The target is LSU ribosomal protein L7AE from Eubacteriales.

Target sequence: MLDESLKKENNRVVGIKQTKRALEKGGVSYVYVARDADAGLLQPIVELCRIKGLEVKEVQTMSELGKICGIAVGAAVAAVQEK

Starting minibinder sequence: SKEEKKAKEKLQDEAIELVEKYLPSPYQAVMADILLEAIDIYPVKEARKIKKELKKVIKKFKGEKKEFKEMLEKLLEKYKDNPRLKKLIKQILN

Folding the sequences together gives this model.
């Protein structure tokens, strides 16, 4: 599934700390994680999503997620924000 | 403490504003994530110092991808003794 929400900066946040911050504040619809990202770094994010009942979607690689989000490097995680 | 938590929240907002003001779009999220982690790890006084130092580097950044990766490698070396920052930056570079 192509996700246009990830392409627009106003519709999402990217990164471990920014995603955790957004999940704590609320207003996240769902989260993308990269399968090749460090599981230990992702663990607090995945646990927060489970507690809040939020869907966690996967992309194959950090390179792919970073490219979709338009950042200069790979991304381990991105959160799509509610409008 | 409550006072330290409020000060860190202010620093987080300032860090996000800093990267949005001075960095080209493809680099903003990455530097924000590093700054937020540093703010979380260090006491407020040291976190302010780190933000000030990184502001100087960010303002000199010319926008090239190779330059950005070199900046991250220098940060990795500088913070190699901090496991949380080391792990975050290594994943970004990987």
């Amino acid at each position: 599934m192509l996700d246009e929400s990830l392409k627009k900066e106003n519709n999402r946040v990217v990164g471990i700390k920014q995603t955790k911050r957004a999940l704590e504040k609320g207003g996240v619809s769902y989260v993308y994680v990269a399968r090749d990202a460090d599981a230990g770094l992702l663990q607090p994010i995945v646990e927060l999503c489970r507690i809040k009942g939020l869907e966690v979607k996967e992309v194959q690689t950090m390179s792919e997620l970073g490219k979709i989000c338009g950042i200069a490097v790979g991304a381990a995680v991105a959160a799509v924000q509610e409008k | 403490s409550k006072e330290e938590k409020k000060a860190k929240e202010k620093l987080q907002d300032e860090a996000i504003e800093l990267v949005e003001k001075y960095l080209p779009s493809p680099y903003q999220a990455v530097m924000a994530d590093i700054l937020l982690e540093a703010i979380d790890i260090y006491p407020v006084k040291e976190a302010r110092k780190i933000k000030k130092e990184l502001k100087k580097v960010i303002k000199k950044f010319k926008g090239e991808k190779k330059e950005f990766k070199e900046m991250l490698e220098k940060l990795l070396e500088k913070y190699k003794d901090n496991p949380r920052l080391k792990k975050l930056i290594k994943q970004i570079l990987n």

All structures and outcomes described here come from computed predictions of the interface, and none is measured.

The first variant, P26->D/Q28->H/D33->W, is predicted to bind much more weakly than the starting design, which remains the incumbent. In the starting complex, binder P26 rests against target I71 and A72, while binder Q28 only grazes target E9. Binder D33 lies against target G15, I16 and K17 and accepts hydrogen bonds from the backbone of I16, K17 and Q18. A bulky tryptophan could not reproduce that arrangement, but the variant cannot be placed reliably on the target, and the three changes cannot be judged separately.

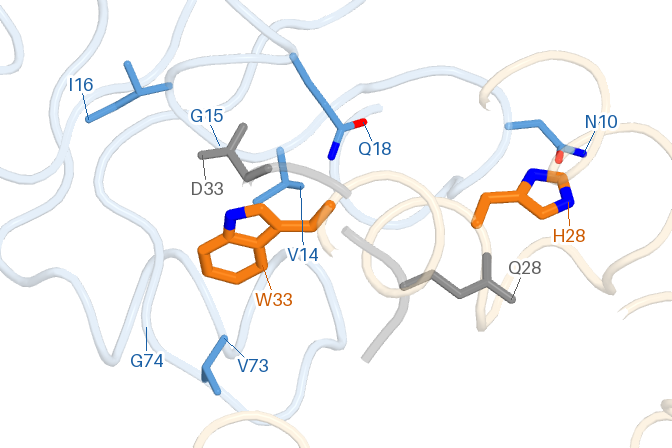
Binder changes D33->W and Q28->H are shown near target V14, G15, I16 and Q18, with old side chains in gray, new ones in orange and target residues in blue. Dashes in these pictures mark polar contacts in a single prediction; the description keeps to bonds found in a majority of the models.

P26->K on its own also gives a much poorer predicted binder. The lysine keeps the main-chain hydrogen bond with target A72 and still touches target I71, but it loses the packing that proline makes against A72. Proline's compact ring may suit this nonpolar loop better than a flexible, charged side chain, and it may also steady the beginning of the binder's second helix.

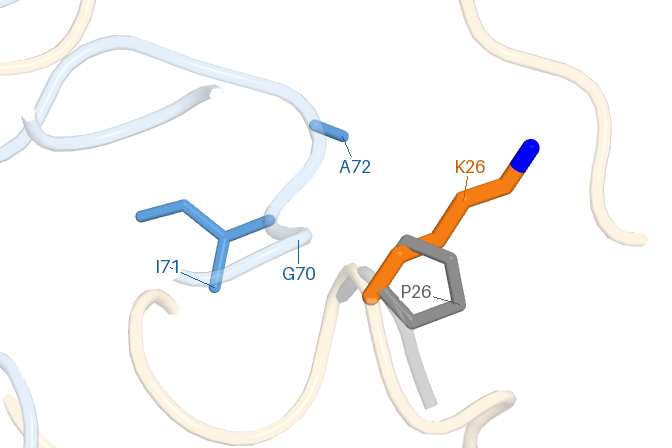
Binder change P26->K is shown beside target G70, I71 and A72.

With Y27->W, at the next position in that helix, the design is predicted to bind far more weakly. Both aromatic residues lie against target A72, and binder D40 even gains packing against target K17. The contacts do not explain the decline.

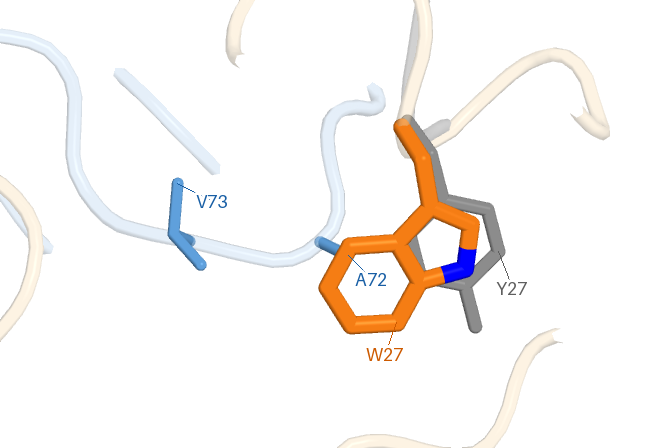
Binder change Y27->W is shown with target A72 and V73.

The variant D13->E/P26->N/D40->Y is a much poorer predicted binder, and its position on the target is uncertain. In the incumbent, binder D13 in the first helix forms a salt bridge with target R21, and binder D40 in the second forms one with target K17. Glutamate retains the charge at position 13, whereas tyrosine removes it at 40 and asparagine replaces the proline beside target I71 and A72. The latter two changes look more disruptive chemically, although neither is isolated.

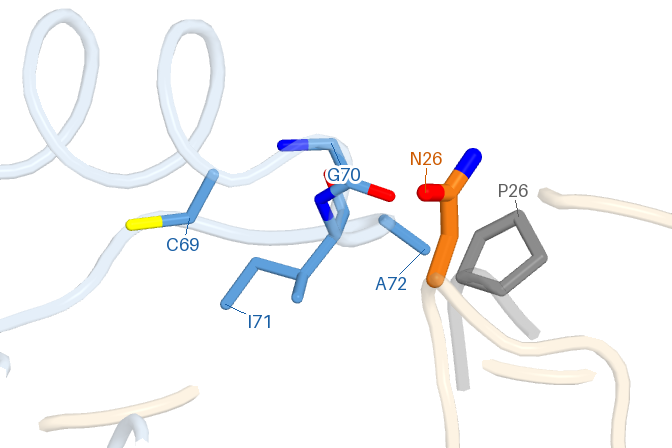
Binder change P26->N is shown near target G70, I71 and A72, with the variant laid onto the incumbent's pose.

Combining D13->G/L36->Y/K87->H likewise leads to much weaker predicted binding, with no dependable model of the complex. Glycine cannot keep the salt bridge to target R21. The original binder L36 sits against target K17 and Q18, where tyrosine would need more room. Binder K87, in the fifth helix, touches target L41 and pairs with target D38, a role for which a mostly neutral histidine is less suited. Any of these differences could contribute.

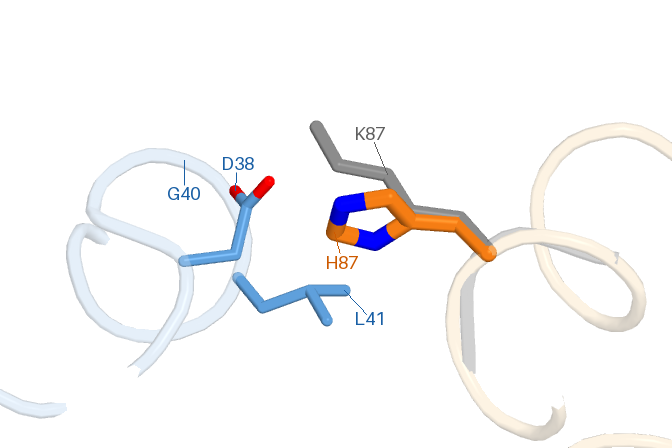
Binder change K87->H is shown near target D38, G40 and L41, with the variant superimposed on the incumbent's pose.

The variant K2->P/K87->R/Q91->M is predicted to bind more tightly and becomes the incumbent, carrying all three changes forward. Binder position 2 has no persistent target contact before or after, and R87 preserves the salt bridge to target D38 and the packing against D38 and L41. The larger difference lies at binder position 91, also in the fifth helix. Glutamine there donates a hydrogen bond to the backbone of target D38 and touches target L41 and M62. Methionine gives up that bond but nestles among target I16, A37, D38, L41, M62 and A76. Elsewhere, binder K65 gains a hydrogen bond to the backbone of target A72. Better filling of a largely hydrophobic pocket by a flexible, nonpolar side chain is a plausible explanation, though the gain belongs to the changes as a group.

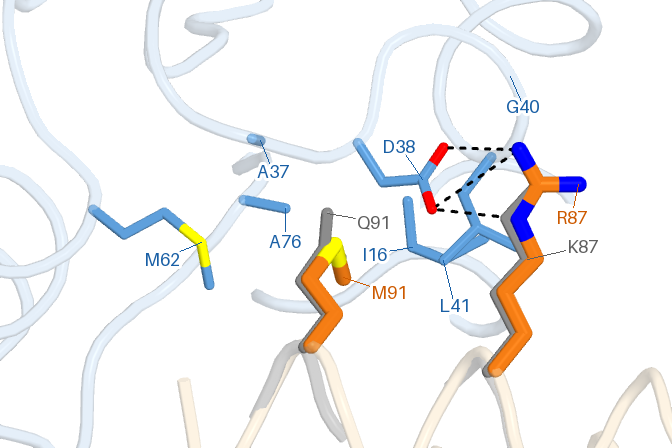
Binder changes Q91->M and K87->R are shown among target I16, A37, D38, L41, M62 and A76.

Against this new incumbent, I16->E/K65->Y/M91->Y is a much poorer predicted binder. Binder I16 scarcely reaches target R21, whereas the glutamate forms a salt bridge with it, and binder Q12 also comes to rest against that arginine. In the binder's fourth helix, however, Y65 exchanges the hydrogen bond to target A72 for packing, and F68 loses contact with target V73. Binder Y91 stays in the pocket and bonds to the backbone of target A76, but no longer touches target A37 or D38. A rigid ring may fit there less well than methionine; in any case, the new polar contacts do not rescue the combination.

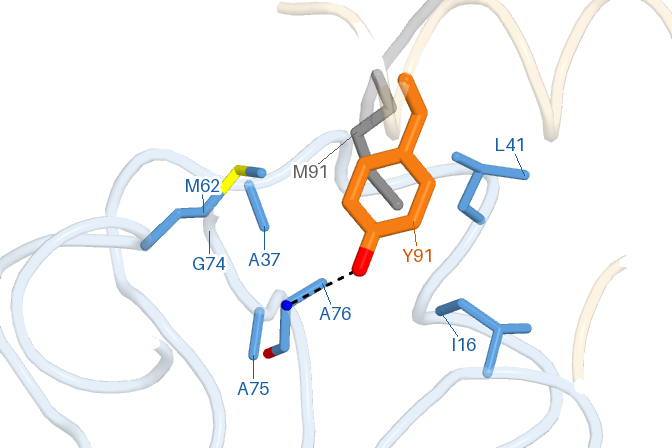
Binder change M91->Y is shown with target I16, A37, L41, M62 and A76.

When P26->K is applied to the current incumbent, the design is predicted to bind more weakly. This time lysine retains the packing against both target I71 and A72, along with the main-chain hydrogen bond. The visible loss is the bond from binder K65 to the backbone of target A72, which suggests that a change at position 26 can disturb other residues engaging the same loop.

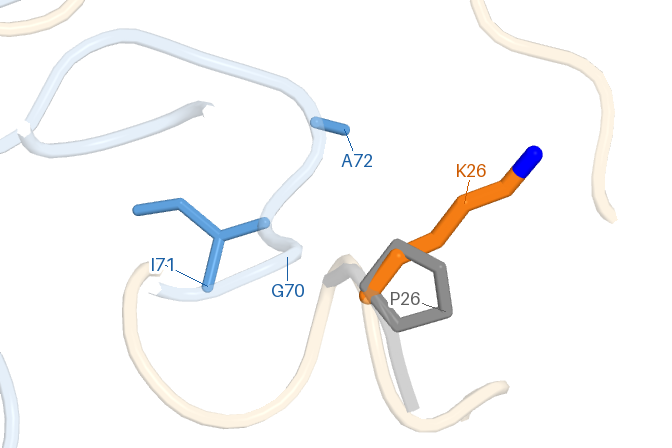
Binder change P26->K is shown at the target loop containing G70, I71 and A72.

The single change D40->H makes a far poorer predicted binder, for which no reliable bound arrangement emerges. In the incumbent, binder D40 and E37 both form salt bridges with target K17. Histidine is larger than aspartate and lacks its negative charge, so the result suggests that the acid at position 40 matters even when E37 is still available.

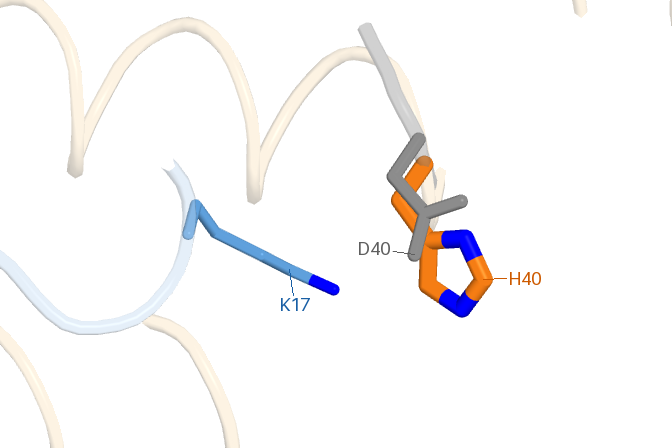
Binder change D40->H is shown beside target K17.

The variant P26->L/A32->I/D40->N is predicted to bind much more weakly. Leucine retains proline's contacts with target I71 and A72, and isoleucine meets target Q18 more fully than alanine does. Asparagine still touches target K17 but cannot form a salt bridge, and binder E37 loses both its packing and its salt bridge with that lysine. Binder R84 also ceases to lie near this like charge. Loss of the acidic partners of target K17 is a reasonable explanation that agrees with the histidine result, although the other changes may add to it.

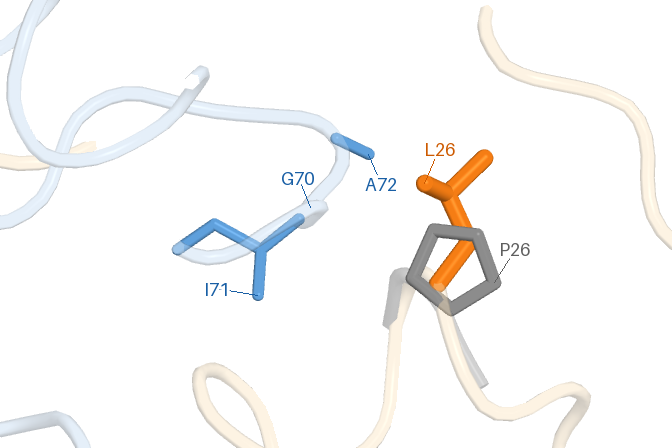
Binder change P26->L is shown against target G70, I71 and A72.

A29->D/R87->K/M91->Q, which restores two starting residues and adds an acid to the second helix, yields a poorer predicted binder. Binder D29 keeps alanine's contacts with target V14 and Q18, and adds a salt bridge to target R12 and a further hydrogen bond to Q18. Binder K87 still pairs with target D38. Binder Q91 recovers its bond to the D38 backbone but gives up packing against target I16, A37, D38 and A76. The outcome is consistent with a preference for methionine in this pocket, although a cost from either accompanying change cannot be excluded.

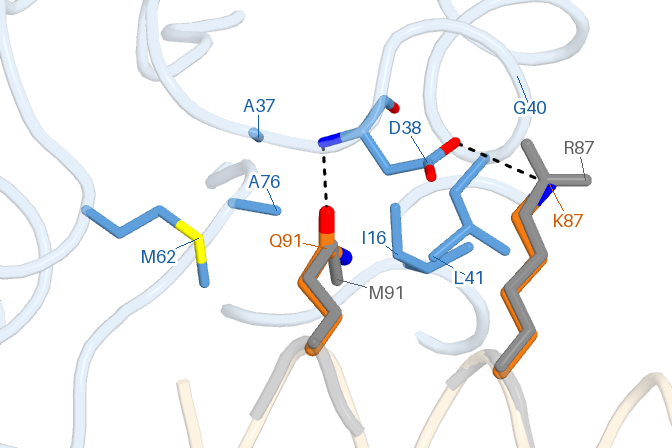
Binder changes M91->Q and R87->K are shown among target I16, A37, D38, L41, M62 and A76.

With S25->F, predicted binding is much weaker, and the binder has no well-defined placement. The incumbent's serine, at the beginning of the second helix, forms a hydrogen bond with target E9. Phenylalanine removes the hydroxyl and introduces a large nonpolar ring, so the lost bond, crowding or both could be responsible.

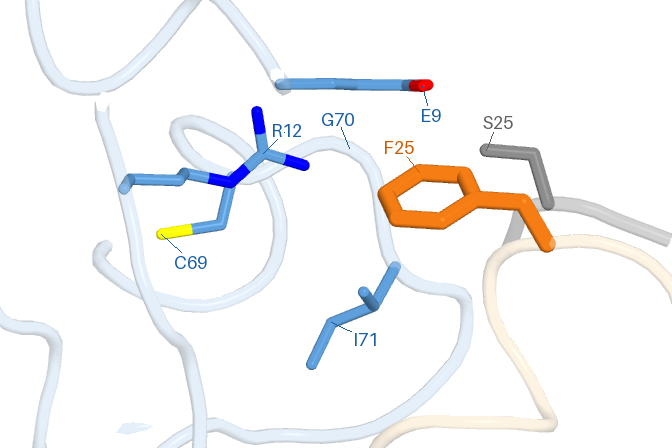
Binder change S25->F is shown near target E9, R12, C69, G70 and I71.

The change N82->Q produces a better predicted binder and is retained in the new incumbent. Position 82 lies in a binder loop, and neither amide side chain makes lasting contact with the target, so the contacts offer no explanation. An indirect effect on the adjoining fifth helix is possible but remains conjecture.

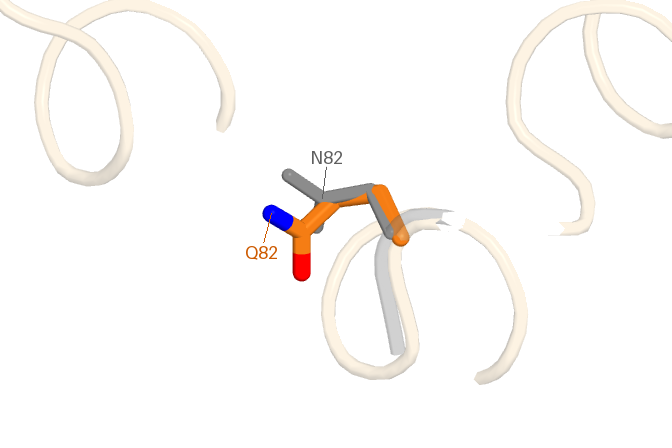
Binder change N82->Q is shown with no target residue close enough to be drawn.

Relative to that design, L18->I/P26->K/R84->E is predicted to bind far more weakly. Binder position 18 has no steady contact with the target in either form. Glutamate at binder position 84 removes a positive charge from the vicinity of target K17, which might seem helpful, but establishes no interaction in its place. Binder K26 keeps the contacts with target I71 and A72, while binder K65 again loses its hydrogen bond. The decline exceeds that of P26->K alone on the previous incumbent, for reasons the contacts leave unclear.

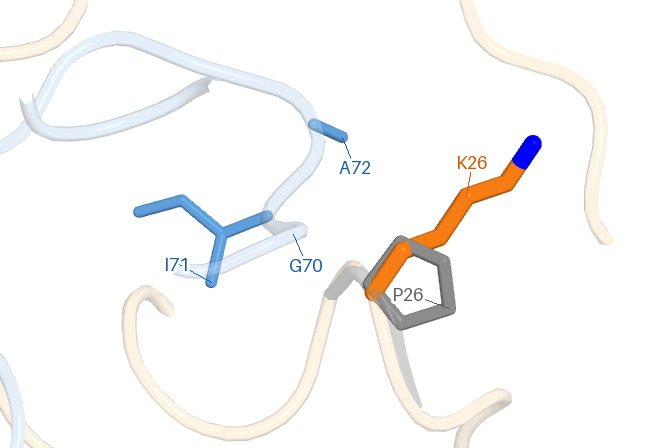
Binder change P26->K is shown next to target G70, I71 and A72.

The variant E17->K/P26->K/A32->K is a poorer predicted binder, although its contacts are essentially those of the incumbent. Binder position 17 does not engage the target, position 26 still meets target I71 and A72, and position 32 still rests against target Q18. The added positive charge may be unwelcome near target K17 and R21, or the loss of proline may suffice. Because binder K65 keeps its hydrogen bond here, loss of that bond cannot account for every result involving K26.

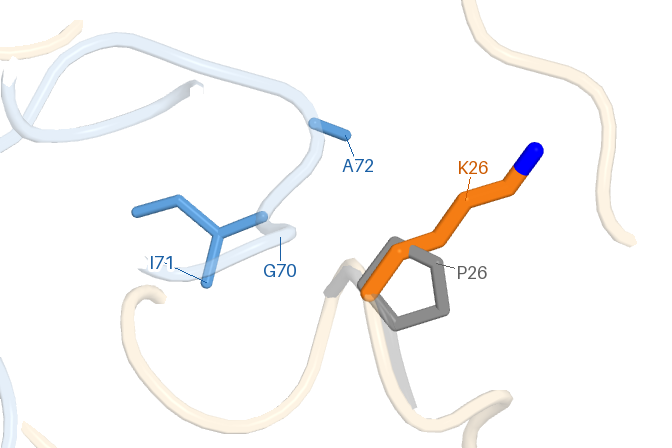
Binder change P26->K is shown together with target G70, I71 and A72.

D33->S alone is predicted to bind much more weakly, and the modelled binder adopts a different pose. The incumbent's aspartate accepts hydrogen bonds from the backbone of target I16, K17 and Q18, at the start of a helix. Exposed amide groups and a partial positive charge make such a site well suited to a carboxylate. The shorter, neutral serine instead ends up brushing target E24, L48, I51 and K52, which suggests that D33 helps anchor the original binding mode.

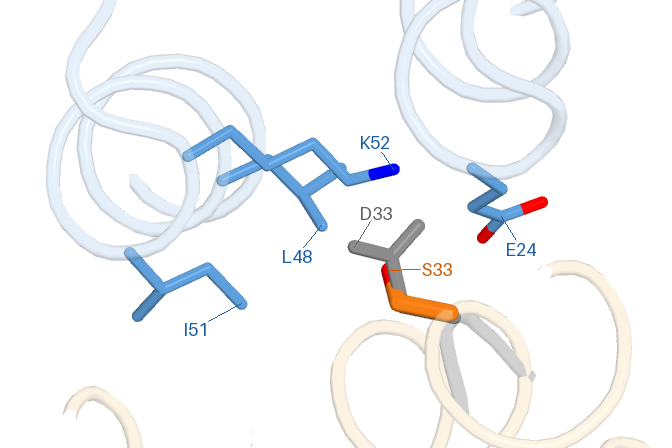
Binder change D33->S is shown near target E24, L48, I51 and K52, with the old binder laid onto the new pose.

The change R87->T also gives a much poorer predicted binder. Threonine maintains contact with target L41 but loses both the packing and the salt bridge with target D38. Since lysine and arginine each form that bridge, this position in the fifth helix appears to need a long, positively charged side chain.

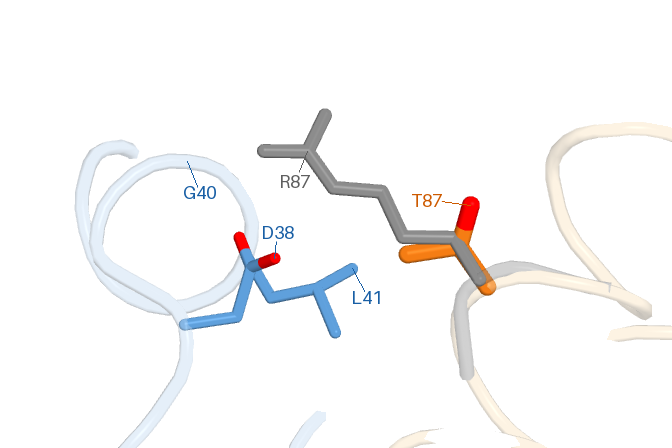
Binder change R87->T is shown with target D38, G40 and L41.

Introduced alone into the incumbent bearing Q82, P26->K is again predicted to bind more weakly. The contacts with target I71 and A72 persist at position 26, and binder R87 gains contact with target G40, but binder K65 loses its bond to the A72 backbone. Lysine fares worse in every background tried, even when it reproduces proline's contacts, which points to proline's shape or backbone rigidity as the relevant property.

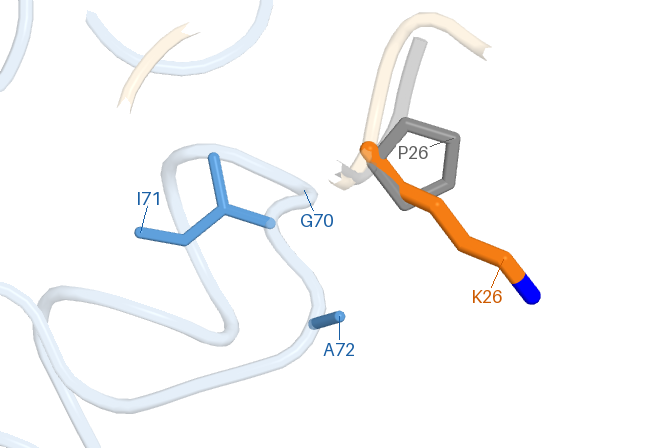
Binder change P26->K is shown alongside target G70, I71 and A72.

The best design overall therefore carries K2->P/N82->Q/K87->R/Q91->M. It is predicted to bind much more tightly than the starting design, and its interface is modelled with confidence.

Final sequence: SPEEKKAKEKLQDEAIELVEKYLPSPYQAVMADILLEAIDIYPVKEARKIKKELKKVIKKFKGEKKEFKEMLEKLLEKYKDQPRLKRLIKMILN

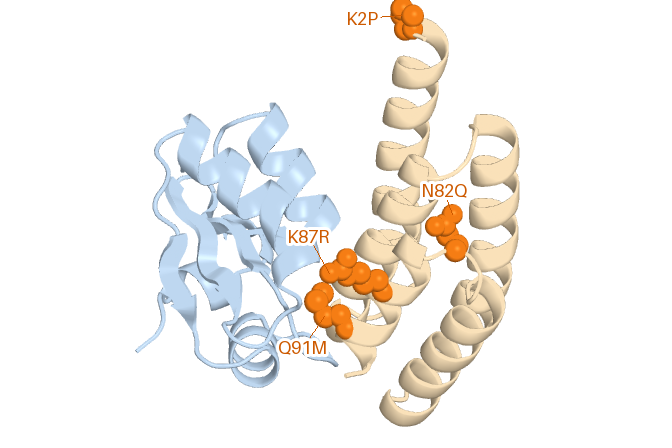
The whole final complex is shown with the target in pale blue, the binder in pale orange and the side chains that differ from the start as orange spheres.

For this target, the predictions favor a binder whose second helix presents acidic side chains to the region around target K17. Binder D33 caps the backbone of target I16, K17 and Q18, while binder E37 and D40 pair with the lysine side chain. At the beginning of the same binder helix, they favor a small hydrogen-bonding residue at 25 facing target E9, proline at 26 against target I71 and A72, and tyrosine over tryptophan at 27. Binder V30, F68 and I92 provide nonpolar packing around target V73, binder D13 pairs with target R21, and binder K65 bonds to target A72, although none of these is varied alone.

On the binder's fifth helix, the predictions favor a long basic residue at 87 to reach target D38 and, on the evidence of combined changes, methionine at 91 in the pocket lined by target I16, L41, M62 and A76. Glutamine is preferred to asparagine at binder position 82, despite making no steady contact. The changes to avoid are those that neutralize binder D33 or D40, replace P26, add bulk at 25 or 27, or put a short, neutral residue at 87. New salt bridges elsewhere do not improve predicted binding in the variants that also give up M91.